The starting design is a nanobody that sits across strands, a helix and neighboring loops of a PIN domain-containing protein from the TACK group of archaea.

Starting nanobody: DVQLQESGGGLVQAGGSLRLSCAASGSNINNHPMGWWRQAPGKEREFVARIMPGVGSELADSVKGRFTISIDSAENTLALQMNRLKPEDTAVYYCFALDGRRYWGQGTQVTVSS

Target: MLEDRYIILDTSFLMALSEKKSISLDDLFRLYPKAKLVTTKSVISEIKGHLDGKRRSQARISLEIVERYNIGIFEDYDGSADEDVLKLSKELGKGAVVVTFDLELKERLLDLGIPVIYLRAGKKLVFEDPLRLSKED

Computed backbone of the complex, before any changes:
Amino acid sequence: MLEDRYIILDTSFLMALSEKKSISLDDLFRLYPKAKLVTTKSVISEIKGHLDGKRRSQARISLEIVERYNIGIFEDYDGSADEDVLKLSKELGKGAVVVTFDLELKERLLDLGIPVIYLRAGKKLVFEDPLRLSKED
Amino acid sequence: DVQLQESGGGLVQAGGSLRLSCAASGSNINNHPMGWWRQAPGKEREFVARIMPGVGSELADSVKGRFTISIDSAENTLALQMNRLKPEDTAVYYCFALDGRRYWGQGTQVTVSS
């Protein structure tokens, strides 16, 4: 069990919370009871970009969740949502875990040695730490 | 909103020690990540050390065993103790805080002569 971590939430996870009954923010707190949930301003902007489209209900609910749970929003990043999540995770180092359902972002994170929480088989949040595997060799 | 001021840089012979300090205002440094990064001429800024509430400290491989990072809560000050300095440690050292935004100090020069 990991303690006292920053869990960085990406767009794919936040947007999925309104759709998938099998996941909730409480699942993250069961894994990391002292977790600080955070995201970036670019992730928020990406979600807001859906307010005028087919996914507007998901976007509205996602923004309400961010406000209701006081999810921290890190500003002062000037890249895409994915690039800002990567940069924030590298600046936080071992204190960071990224939650994403985006397979491309997950692979980029793992290749950089950044721990990830992702959805396995559409049902279960799973933690993967690529550096733990390298230590076993 | 957070302001960071480094001090303690200077010229030192290889094998020597220096202690860098970073005075913070506008935040309680026990409540967010703090760290040190450095930049040598012609190189990208690189991570040196960080300390975060509830996780502890982390040091770059190149400085493990030689550098120690610490917080003085009473003075709201971050410190970097640098021992067994090498010419390769020559750089401008920047204090870094991550508190909703990235905050950087103006840097302090460390020069290690052989």

All structures and outcomes here are computed predictions, and real binding may differ. Residues are numbered sequentially along each chain, not by an antibody scheme.

The binder's CDR1 rests on target Y6 and L92, while CDR2 follows the helix end and loop from target K90 to G95. CDR3 covers a hydrophobic patch around target F74 and reaches the target's acidic E75, D76 and E91. Each design below makes substitutions in the parent, the best nanobody so far.

## Positions 54 and 102

What does G54P/R102K do? Binder G54 only grazes the target, whereas R102 hydrogen-bonds to the backbone of target D76, lies against Y77 and forms a salt bridge with E91.

The design is a far poorer predicted binder, with no reliable placement on the target. Lysine keeps the charge but may not reproduce arginine's hydrogen bonding, and proline could also distort CDR2.

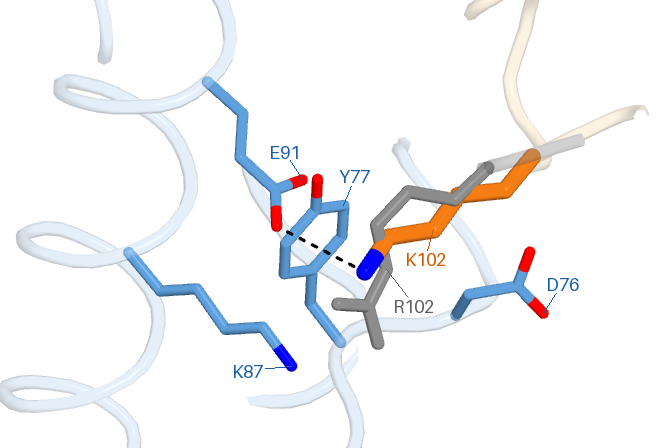
R102K near target D76, Y77, K87 and E91, with the old side chain gray, the new one orange and target residues blue. In every panel, a dashed line is a polar contact in that particular model; the text follows the consensus of the predictions, so the two can differ.

## Positions 100 and 102

How does G100K/R102Y fare? Binder G100 pairs backbone to backbone with target E75, and R102 links target D76 and E91.

It gives a much poorer predicted binder whose pose is uncertain. Loss of R102, shared with the previous design, is a plausible cause, though neither design isolates it.

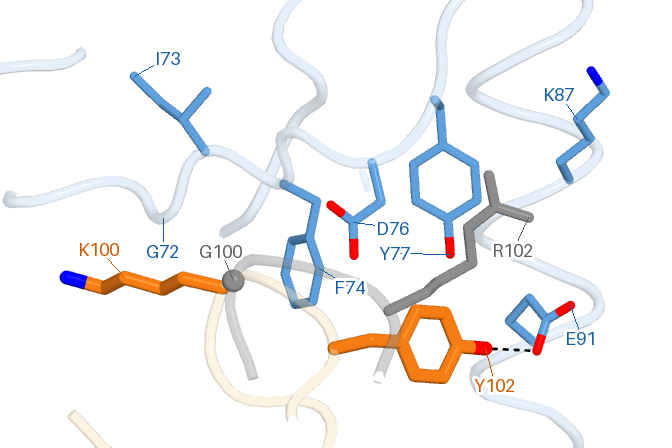
G100K/R102Y beside target F74, D76, Y77 and E91.

## Positions 54 and 98

What follows from G54R/L98Y? Binder G54 lies at the rim near target E3 and D4, while L98 nestles against target F74, L88 and L92.

A far poorer predicted binder results, with no trustworthy contacts to inspect. Tyrosine may be too large or polar for the leucine's site, although the added arginine could contribute.

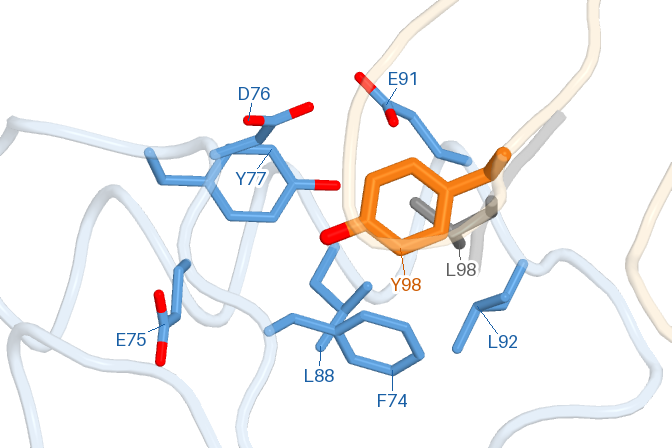
L98Y among target F74, Y77, L88 and L92.

## Positions 50 and 96

Does R50Q/F96K make a difference? Binder R50 hydrogen-bonds to the backbone of target K90 and E91 and touches L92, while F96 leans on target E91.

Predicted binding is about the same, so the parent stays. Q50 keeps the bond to target E91, K96 forms a salt bridge with that residue, and the backbone of binder N31 gains bonds to target Y6 and K36. These gains may offset the lost contacts.

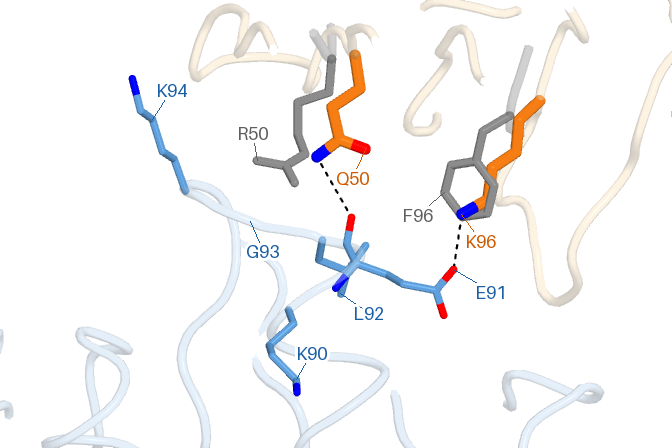
R50Q/F96K beside target K90, E91 and L92.

## Positions 50 and 101

What about R50E/R101Y? Binder R50 bonds to the end of the target helix, and R101 forms a salt bridge with target D76.

This is a much poorer predicted binder that cannot be placed reliably. Glutamate cannot donate hydrogen bonds to backbone carbonyls and tyrosine cannot form the salt bridge, so either substitution could be responsible.

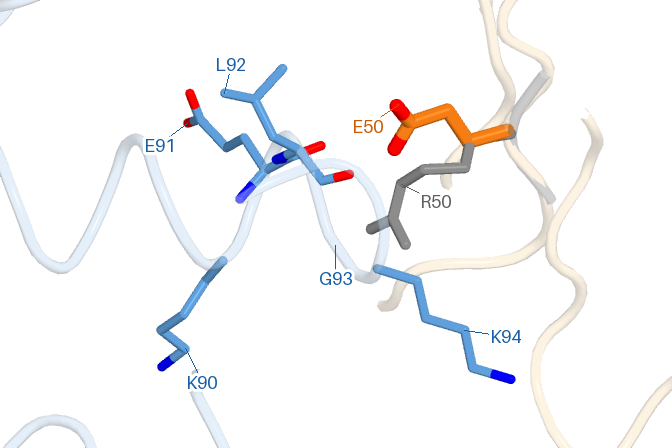
R50E laid onto the parent's pose, near target K90, E91 and L92.

## Positions 52 and 98

How does M52Q/L98W compare? Binder M52 touches target Y6, L92 and G95, next to the hydrophobic patch under L98.

The design is far poorer as a predicted binder and finds no dependable pose. Tryptophan may crowd the patch, while glutamine brings a polar group to a largely nonpolar contact.

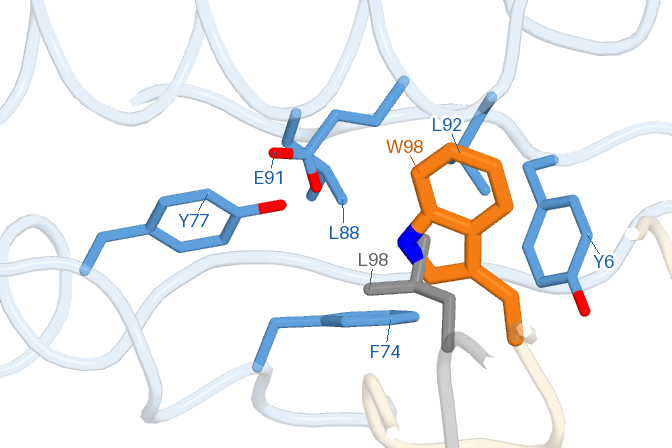
L98W among target Y6, F74, L88 and L92.

## Positions 57 and 100

What happens with S57T/G100Y? Binder S57 has no lasting target contact, and G100 offers only its backbone bond to target E75.

The result is a far better predicted binder and becomes the parent. Y100 retains that bond and lays its ring against target V38, G72 and F74, while binder R102 gains packing against target D76. T57 makes no consistent contact, so the newly covered hydrophobic surface is the likelier explanation.

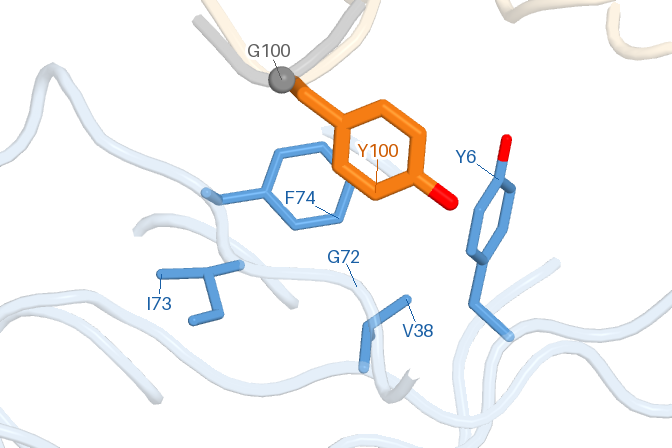
G100Y beside target V38, G72 and F74.

## Positions 55 and 56

Does V55T/G56S shift the prediction? Binder V55 rests on target K94 and G95, while G56 has no regular partner.

The design is about as good a predicted binder as the parent, which is kept. Neither new residue engages the target steadily, and binder M52 loses touch with target G95, suggesting that this peripheral packing matters little.

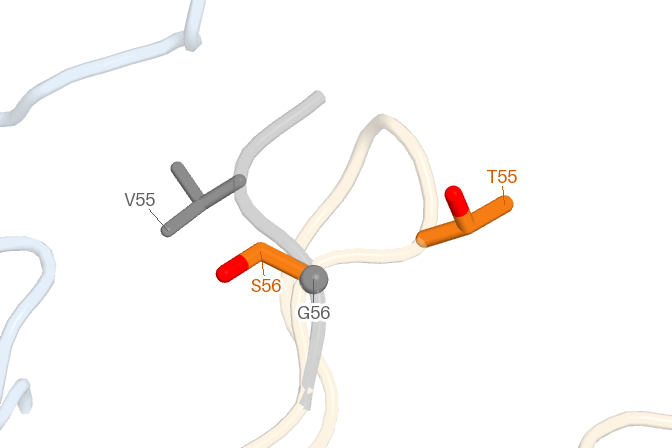
V55T/G56S with the parent laid onto the new pose and no target residue close enough to draw.

## Positions 50 and 52

What comes of R50K/M52G? Binder R50 bonds to the backbone of target K90 and E91, and M52 lies against target Y6 and G95.

The pair makes a much poorer predicted binder. K50 bonds only to target K90, and G52 has no stable contact. Binder P33 also leaves target Y6, and binder E58 releases target K94, so shortening both side chains seems to loosen this whole flank.

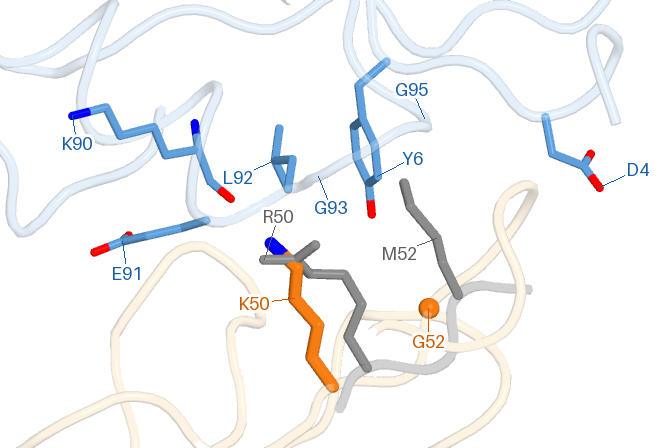
R50K/M52G near target Y6, K90, E91 and G95.

## Positions 55 and 100

Where does V55I/Y100G lead? Binder V55 touches target K94 and G95, and the Y100 ring covers target V38, G72 and F74.

It leads to a poorer predicted binder. I55 reaches target D4, Y6 and G95, while G100 keeps only the backbone bond to target E75. With T57 still present, the decline supports a role for the ring.

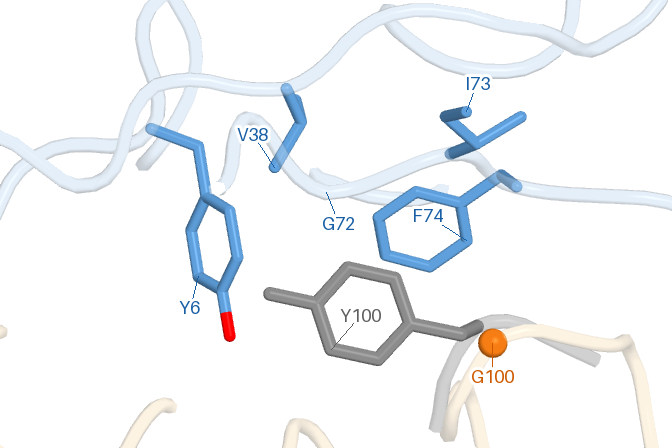
Y100G beside target V38, G72 and F74.

## Positions 56 and 101

What is the effect of G56F/R101L? Binder G56 makes no persistent contact, whereas R101 forms salt bridges with target E75 and D76 in this parent.

A far poorer predicted binder emerges, its placement unresolved. Leucine cannot pair with those acids, which may explain the loss, though replacing glycine with phenylalanine could also strain CDR2.

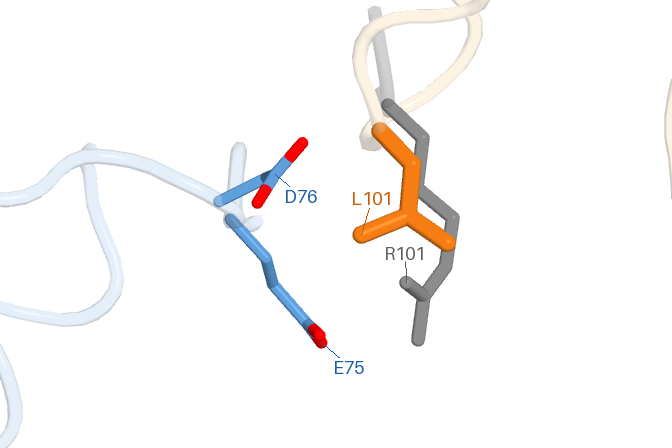
R101L next to target E75 and D76.

## Positions 33 and 98

How does P33L/L98K turn out? Binder P33 sits on target Y6, and L98 on target F74 and L92.

It is a much poorer predicted binder, without a credible pose. Burying lysine's charge against hydrophobic residues is probably costly, and losing proline may reshape CDR1.

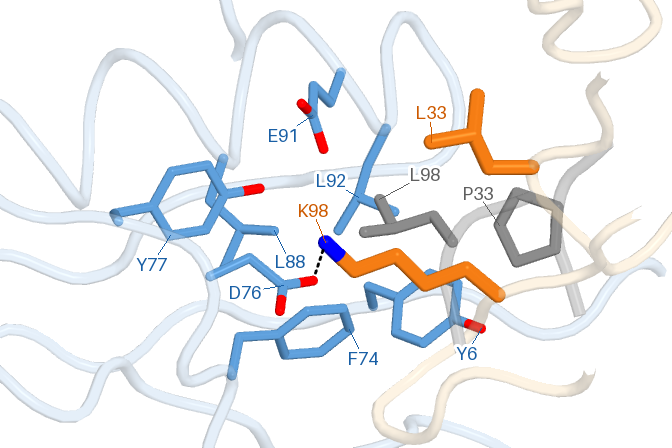
P33L/L98K near target Y6, F74, L88 and L92.

## Positions 52 and 58

What does M52F/E58Q bring? Binder M52 contacts target Y6 and G95, while E58 lies along target K94 and bonds to its backbone.

As a predicted binder, this design is far poorer. F52 still touches target Y6, but Q58 merely brushes target K90. Binder R50 loses its bonds to target K90 and E91, and P33 loses target Y6. The bulky ring may displace its neighbors, or E58's charge may have helped position R50.

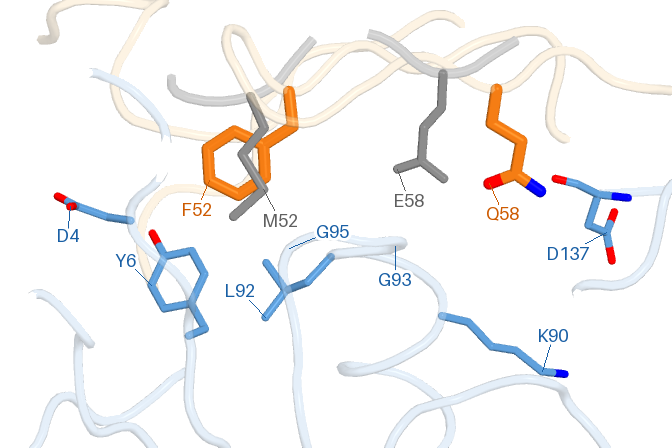
M52F/E58Q near target Y6, K90, L92 and G95.

## Positions 55 and 100 again

And V55I/Y100R? The parent's V55 meets target K94 and G95, and its Y100 spans target V38, G72 and F74.

This yields a poorer predicted binder. I55 touches target D4, R5, Y6 and G95. R100 keeps the backbone bond and adds a salt bridge to target E75, but binder R101 loses its bridge to target D76. The new charge pair apparently cannot replace aromatic packing, although a cost from I55 is not excluded.

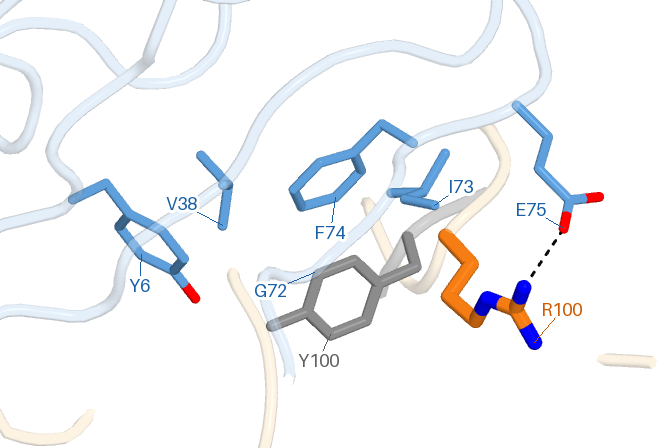
Y100R beside target V38, F74 and E75.

## Positions 52 and 53

What does M52I/P53T do? Binder M52 leans on target Y6 and G95, and P53 just skims target D4.

The design is a better predicted binder and replaces the parent. I52 only lightly touches target L92 and G95, T53 has no stable partner, and binder R101 loses its salt bridge to target E75. These contacts do not explain the gain, which might reflect a more suitable CDR2 shape.

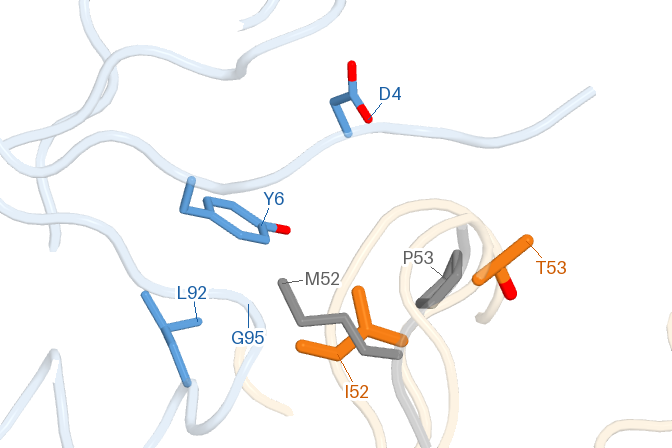
M52I/P53T near target D4, Y6, L92 and G95.

## The resulting nanobody

The best design overall carries M52I/P53T/S57T/G100Y. It is a far better predicted binder than the start, with a confidently modelled interface.

Final nanobody: DVQLQESGGGLVQAGGSLRLSCAASGSNINNHPMGWWRQAPGKEREFVARIITGVGTELADSVKGRFTISIDSAENTLALQMNRLKPEDTAVYYCFALDYRRYWGQGTQVTVSS

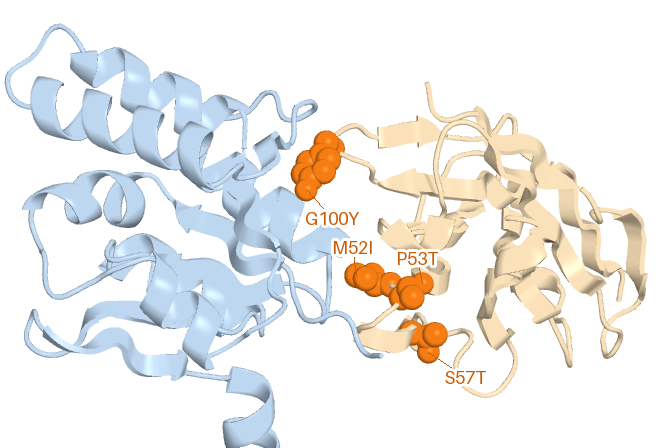
The final complex, with the target pale blue, the binder pale orange and the M52I/P53T/S57T/G100Y side chains as orange spheres.

## What this target wants

The predictions favor a CDR3 that combines hydrophobic packing with positive charge. Binder Y100 covers target V38, G72 and F74 while its backbone pairs with target E75, and L98 fits against target F74 and L92. Binder R101 and R102 form salt bridges with target D76 and E91, respectively.

On the other flank, they favor binder P33 against target Y6, a hydrogen-bond donor such as R50 at the target's helix end, and E58 at the backbone of target K94. A medium-sized hydrophobic residue suits binder position 52, while 55 and 56 tolerate small polar ones.

The predictions argue against aromatic residues or lysine at binder position 98, giving up the ring at 100 or either arginine at 101 and 102, an acid at 50, and glycine, glutamine or phenylalanine at 52. Because substitutions come in pairs throughout, each of these single-position preferences remains an inference.